The target is the DUF4352 domain-containing protein of Streptococcus cristatus.

Target sequence: MKKFLFFSGIVLASFLLASCKDSYSEKSETTIEIRNSSHDKKQSTPSKIGDSYIFTENDITARSHGGVGLKATINSAEIKEIKNVNQEVVKAVVFQWTAENTTDHYIDLVGFTIIDGAGNPARSTFSEGISTFPVDGIGPGMKVNITEVYQVENDSKPYTIMYEDHSWTVE

Starting minibinder: MKLYKYTVEEVKALNDEGIEELLEYVRENKEELKEALKAGEVDSDDDVFGIISKLADTNETINKIYHKLQHIIFSKN

This is the structural model for those sequences.
């Protein structure tokens, strides 16, 4: 009946979000590299497994989804065979992460973008007994451990695990 | 089984209200959807869920919607 705008933060601006993640029309990348000594932060440096990242107002995608103040840590990641939603045995990236809501308000969680070592995007899936995503989000101050599963076509490394504006590299 | 009859264009044009309606439909019908997915019986030609599943391969925003839908369908109960 009436709308809950809980997914209003799911900005379905099918605006080439993936393509514009390069933000390249403004890029004089070479020039920007020359100015690195001035502490211009044009892009976030990828984290490694075990590192935490706190999304800020400068993370435009996270901000548009109400994710500012989320602290994300990718604790582990591995490729293994799992049983997907169709009960088929497939290869998947299985990773464990911690989501901590450091704010005084509710944060709704979103899915990841995962790119395998061959440059192909992984497909979201679910595996019974493995997947533990909190579909209703996380309340103020909550810290939740989550296991996620993304189906891949190959086991080529390195993988990029991306949440909103930030990524972790799995070597 | 049939969920909704949608075209690819209608799925791409879903706004916040349409997405909320879809999520409510999925919550209300999760057991039937779970069984259809396990049986491989979702039609990707005109089922909204099948179309979303297909588009998720190349559309990051739709992939994230698909992620939420699957977890609603398969989580706890």
């Amino acid at each position: 009946m009436k709308k809950f705008l809980f997914f209003s933060g799911i900005v379905l601006a099918s605006f080439l979000l993936a393509s514009c993640k390069d933000s390249y029309s403004e890029k004089s990348e070479t020039t920007i590299e020359i100015r690195n000594s001035s502490h211009d932060k044009k892009q976030s440096t990828p984290s490694k497994i075990g590192d935490s990242y706190i999304f800020t107002e400068n993370d435009i995608t996270a901000r548009s989804h109400g994710g500012v103040g989320l602290k994300a840590t990718i604790n582990s990641a591995e490729i293994k065979e799992i049983k997907n939603v169709n009960q088929e045995v497939v290869k998947a990236v299985v990773f464990q992460w911690t989501a901590e809501n450091t704010t005084d308000h509710y944060i709704d969680l979103v899915g990841f973008t995962i790119i395998d070592g061959a440059g192909n995007p992984a497909r979201s899936t679910f595996s019974e007994g493995i997947s533990t995503f909190p579909v209703d989000g996380i309340g103020p101050g909550m810290k939740v451990n989550i296991t996620e599963v993304y189906q891949v076509e190959n086991d080529s490394k390195p993988y990029t695990i991306m949440y909103e504006d930030h990524s972790w590299t799995v070597e | 089984m049939k969920l909704y009859k949608y075209t690819v264009e209608e799925v791409k044009a879903l706004n916040d209200e349409g997405i909320e309606e879809l999520l409510e439909y999925v919550r209300e019908n999760k057991e039937e959807l779970k069984e259809a997915l396990k049986a491989g019986e979702v039609d990707s030609d005109d089922d909204v869920f099948g179309i979303i599943s297909k588009l998720a391969d190349t559309n990051e925003t739709i992939n994230k919607i698909y992620h939420k839908l699957q977890h609603i369908i398969f989580s706890k109960n």

All structures and binding effects described here come from computed models of the complex, not from measurement.

The first variant changes the binder's Tyr6 to Ala, in an early loop, and Thr61 to Glu, in helix 4. The predicted effect is positive. Neither position touches the target steadily before or after, so direct contacts do not explain the gain, although the binder shifts and its Phe74 reaches target Glu128. Both substitutions enter the parent sequence, the design on which later variants are built.

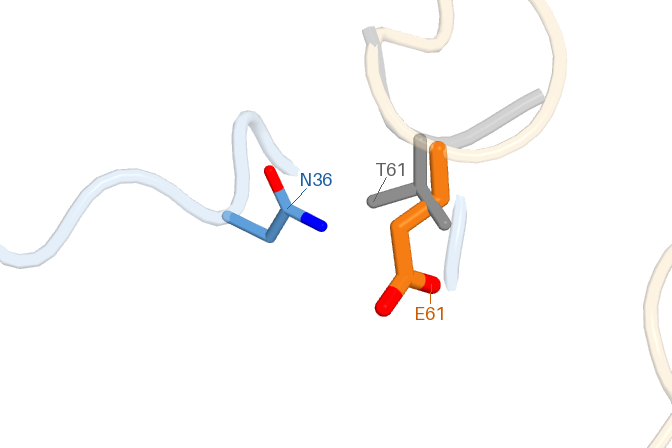
Thr61 to Glu near target Asn36, with the old side chain gray, the new one orange and target residues blue. Here and below, any dashes link polar atoms that lie close in one sampled model; a bond that most other predictions lack is treated as absent in the text.

Lys64 to Glu and Tyr66 to Trp, both in helix 4, have a strongly negative predicted effect. Lys64 only grazes the target around Gly111 and Glu164, while Glu lies against Val110. Trp66 hydrogen-bonds to the target's Ser124 backbone, but binder Asn63 and His67 each lose a hydrogen bond. Placing an acid near target Glu164 may be costly, though the substitutions are not tested separately. Neither is kept.

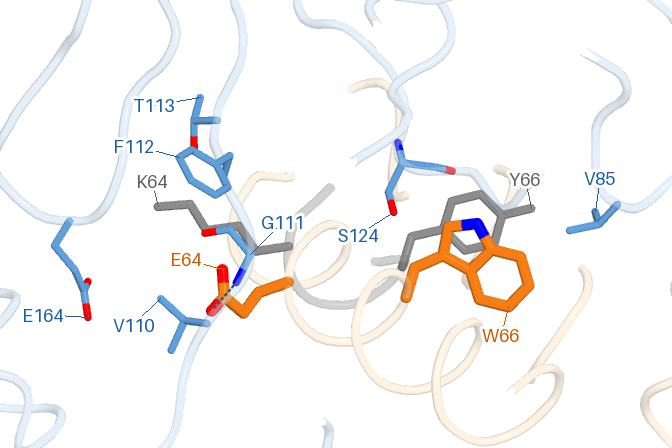
Lys64 to Glu and Tyr66 to Trp, with target Val110, Gly111, Ser124 and Glu164.

Next come Asn15 to Asp, in a loop, and Glu60 to Gln and His67 to Lys, in helix 4. Here the predicted effect is positive. Position 15 has no steady contact either way. Glu60 touches target Thr113, whereas neutral Gln rests against Val110, Gly111 and Tyr163 and hydrogen-bonds to the backbone at Gly111, Met162 and Glu164. Lys67 stays beside target Phe133 and Tyr150 and turns the histidine's hydrogen bond with Glu148 into a salt bridge. Both changes plausibly suit an acidic surface, but neither can be credited alone. All three join the parent sequence.

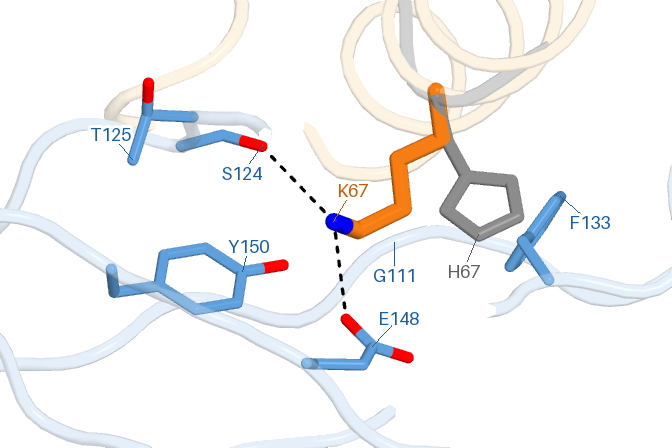
His67 to Lys among target Phe133, Glu148 and Tyr150.

Combining Leu37 to Trp in helix 2 with Asn63 to Phe and Phe74 to His in helix 4 gives a strongly negative predicted effect. Trp37 keeps the backbone hydrogen bond to target Asn86 and adds contact with Val85, which His74 loses. Asn63 hydrogen-bonds to target Ser124, Tyr150 and the Phe112 backbone, and a phenyl ring cannot replace those bonds. Their loss is a likely contributor, and the parent sequence stands.

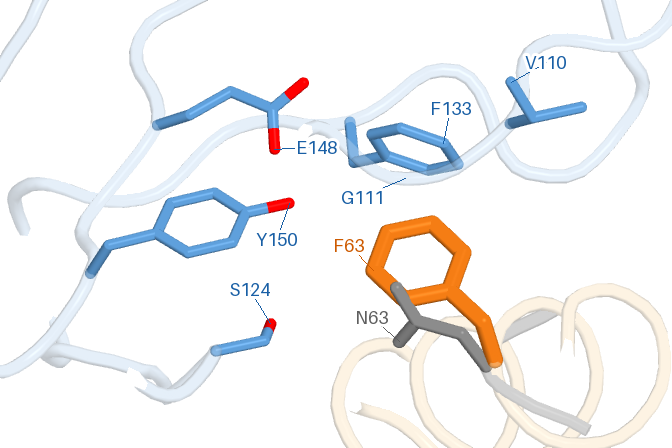
Asn63 to Phe, with target Gly111, Ser124, Phe133 and Tyr150.

For Gln70 to Ser, alone in helix 4, the predicted effect is positive. Gln lies against target Thr125 and Phe126. Ser keeps only Phe126, while binder Tyr66 takes up the contact with Thr125. A shorter side chain may let the helix settle better against this stretch of the target. Ser70 is carried forward.

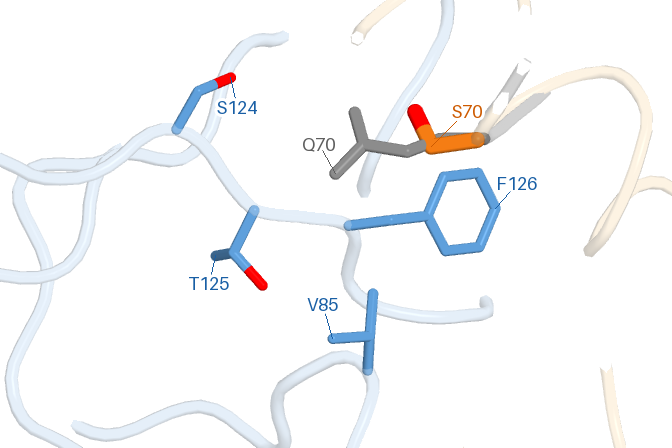
Gln70 to Ser beside target Thr125 and Phe126.

With Glu10 to Trp in helix 1 and Phe74 to Trp in helix 4, the predicted effect is neutral. Position 10 makes no steady contact in either form. Trp74 covers target Val85 and Phe126, as Phe does, and extends to Glu128. The larger ring appears to fit without adding much, and neither substitution is retained.

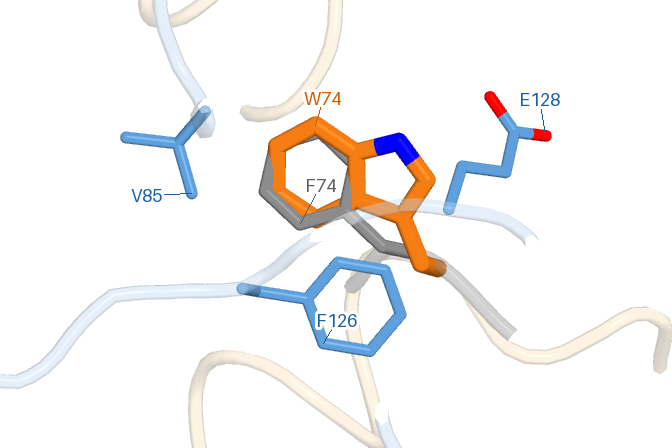
Phe74 to Trp, with target Val85, Phe126 and Glu128.

Asp57 to Gln in helix 3, together with Tyr66 to Arg and Lys68 to Gln in helix 4, has a strongly negative predicted effect. The variant cannot be placed reliably on the target, so its contacts are unknown. In the parent sequence, Asp57 pairs with target Arg123, Lys68 pairs with Asp108, and Tyr66 lies along Ser124 and Thr125. Removing two salt bridges and an aromatic contact at once may be too much. All three are discarded.

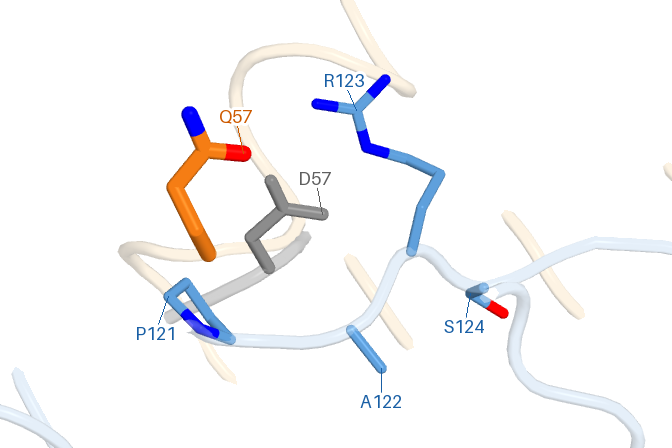
Asp57 to Gln, overlaid on the parent pose near target Pro121 and Arg123.

The predicted effect of Lys12 to Tyr in helix 1 plus Phe74 to Tyr in helix 4 is negative. Position 12 has no steady contact before or after, and Tyr74 meets the same target residues as Phe, Val85 and Phe126. The contacts leave the decline unexplained, and the variant is set aside.

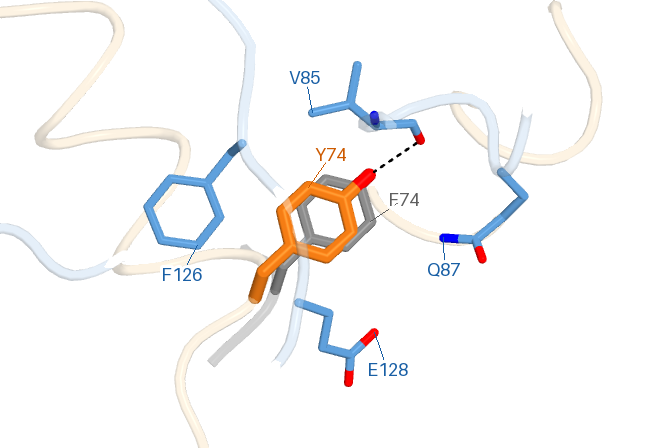
Phe74 to Tyr beside target Val85 and Phe126.

Two helix 4 substitutions, Gln60 to Pro and His71 to Gln, leave predicted binding about unchanged. Pro keeps target Val110 and the backbone bond to Gly111, but gives up Tyr163 and the hydrogen bonds to Thr113, Met162 and Glu164. Gln71 holds target Phe126 and Phe133, trading Ser131 and Thr132 for Val135 and a hydrogen bond to the Phe133 backbone. Gains and losses may cancel. The parent sequence is unchanged.

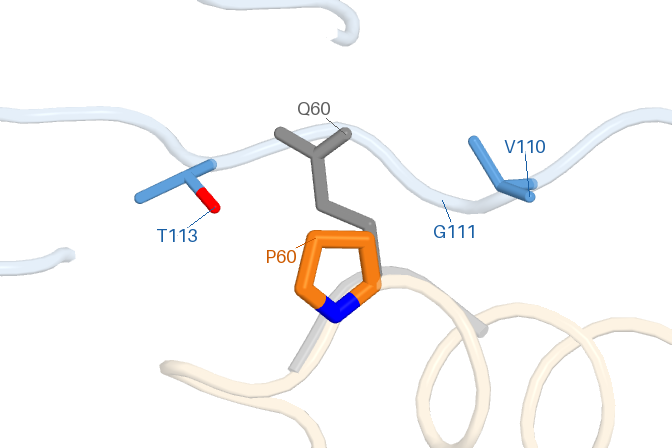
Gln60 to Pro near target Val110, Gly111 and Thr113.

When Leu37 to Ile in helix 2 accompanies Ser53 to Lys in helix 3, the predicted effect is strongly negative. Ile keeps the backbone bond to target Asn86 and adds Val85. Ser53 lightly brushes target Arg123, whereas Lys hydrogen-bonds to Asn86, and in the shifted pose binder Tyr66 and His71 lose Thr125 and Phe126, respectively. A long, positive side chain may sit poorly near the target's arginine. Neither substitution is kept.

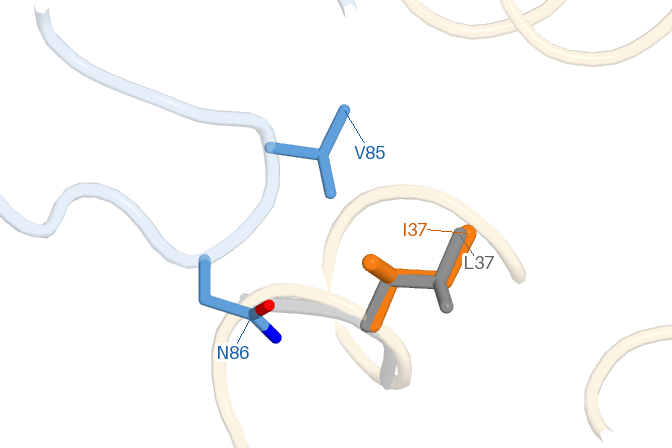
Leu37 to Ile, with target Val85 and Asn86.

Pairing Leu37 to Ile with His71 to Gln has a neutral predicted effect. Ile37 again adds target Val85, and Gln71 again exchanges Ser131 and Thr132 for Val135 and a bond to the Phe133 backbone. Since Ile is tolerated here, Lys53 becomes the likelier cause of the preceding decline. The parent sequence stays.

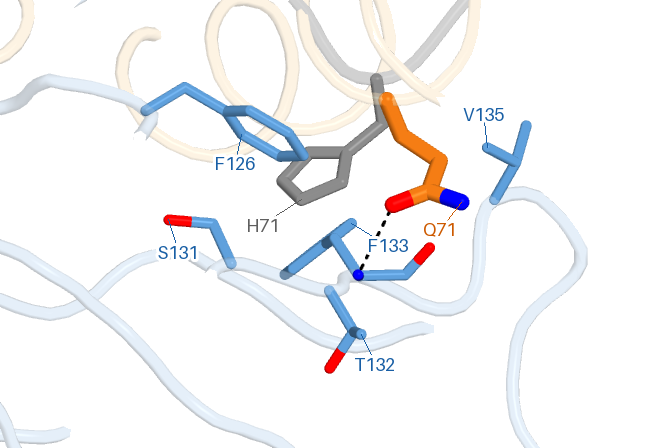
His71 to Gln, with target Phe126, Phe133 and Val135.

Lys76 to Glu, in the binder's C-terminal loop, makes no appreciable difference to predicted binding. The salt bridge to target Glu128 disappears with nothing in its place. A charge pair at a chain end, probably mobile and exposed to water, seems to contribute little. Lys76 remains.

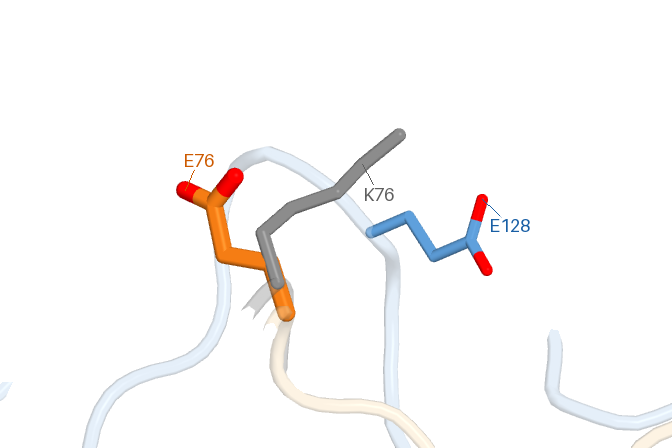
Lys76 to Glu near target Glu128.

Taken alone, Gln60 to Pro has a negative predicted effect. Pro again retains target Val110 and Gly111 but loses Tyr163 and the bonds to Thr113, Met162 and Glu164. It has no side-chain amide to supply those bonds, which supports a real role for Gln60. The earlier pairing with Gln71 may have masked this cost. Pro is not adopted.

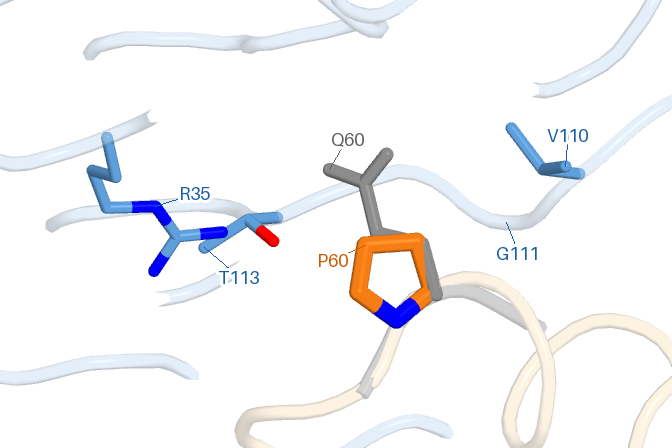
Gln60 to Pro, with target Val110, Gly111 and Thr113.

A variant with Lys38 to Ile in helix 2, and Gln60 to Tyr and His71 to Tyr in helix 4, shows a strongly negative predicted effect. Ile38 touches target Gln87 as Lys does, and Tyr71 stays on Phe126 and Phe133 while exchanging Ser131 for Val135. Tyr60 abandons all the glutamine's partners for target His65, and binder Asp57 and Thr58 leave Pro121. Position 60 is the leading suspect, given the proline result. The variant is dropped.

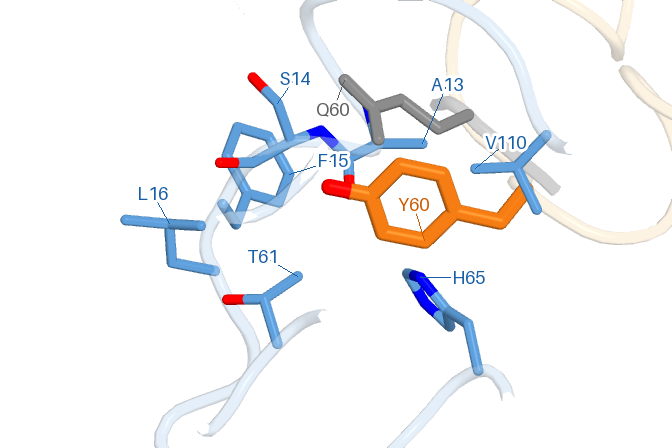
Gln60 to Tyr, with target residues including His65 and Val110.

For Leu14 to Phe in a loop, with His71 to Leu and Ile72 to Gln in helix 4, the predicted effect is negative. Position 14 loses a faint contact with target Phe7. Leu71 touches Phe126 and Val135 but not the target's Ser131, Thr132 or Phe133, and Gln72 loses the isoleucine's contact with Val135. Thinner coverage of this largely nonpolar patch may account for the decline. None is carried forward.

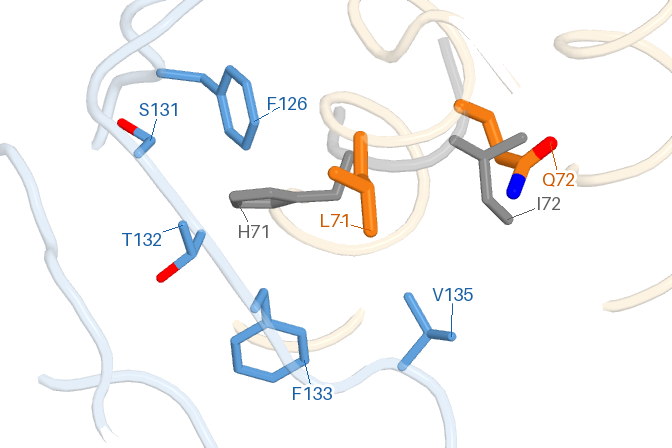
His71 to Leu and Ile72 to Gln, with target Phe126, Phe133 and Val135.

By itself, His71 to Gln has a neutral predicted effect. Gln keeps target Phe126 and Phe133, and once more replaces Ser131 and Thr132 with Val135 and a hydrogen bond to the Phe133 backbone. A ring therefore seems dispensable here, and His71 stays.

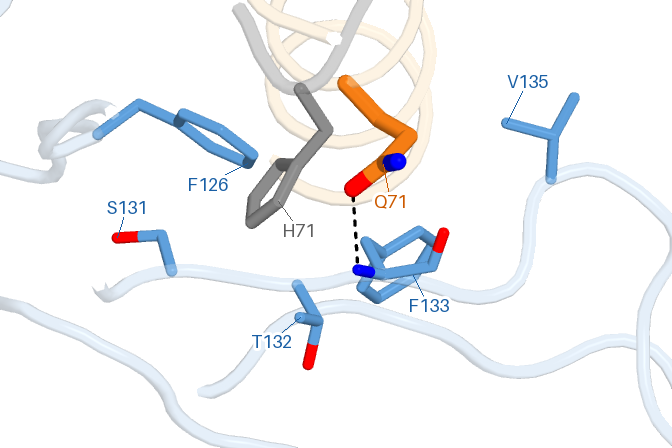
His71 to Gln among target Phe126, Ser131, Thr132, Phe133 and Val135.

The best design carries Tyr6 to Ala, Asn15 to Asp, Glu60 to Gln, Thr61 to Glu, His67 to Lys and Gln70 to Ser. Its predicted binding is far better than that of the starting design, and its interface is modelled with confidence.

Final sequence: MKLYKATVEEVKALDDEGIEELLEYVRENKEELKEALKAGEVDSDDDVFGIISKLADTNQEINKIYKKLSHIIFSKN

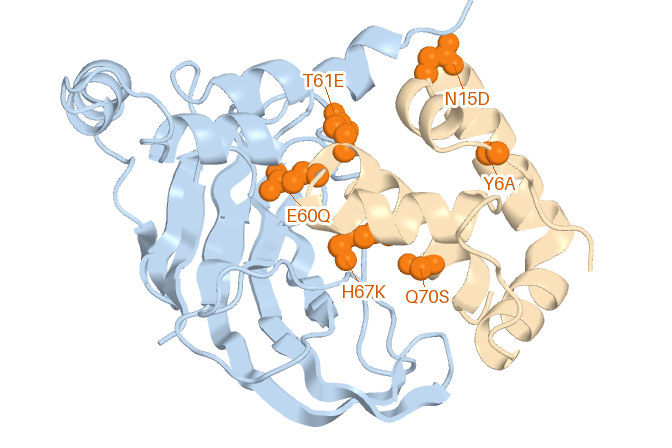
The whole final complex, with the target pale blue, the binder pale orange and the substituted side chains as orange spheres.

The predictions favor an interface carried mainly by binder helix 4. Its first half suits neutral amides, with Gln60 bonding to target Thr113 and nearby backbone, and Asn63 to Ser124 and Tyr150. Opposite charges meet in the preferred model: binder Lys64 and Lys68 with Asp108, Lys67 with Glu148, and Asp57 of helix 3 with Arg123. Farther along, the models favor a small Ser70, His or Gln at 71, a nonpolar Ile72 and Phe or Trp at 74, together covering target Val85, Phe126, Phe133 and Val135.

The clearest thing to avoid is Pro at binder position 60 as a lone change. On the weaker evidence of combined substitutions, the predictions also disfavor aromatic rings at 60 or 63, an acid at 64, Lys at 53, replacing Tyr66, and removing the charges at 57 and 68.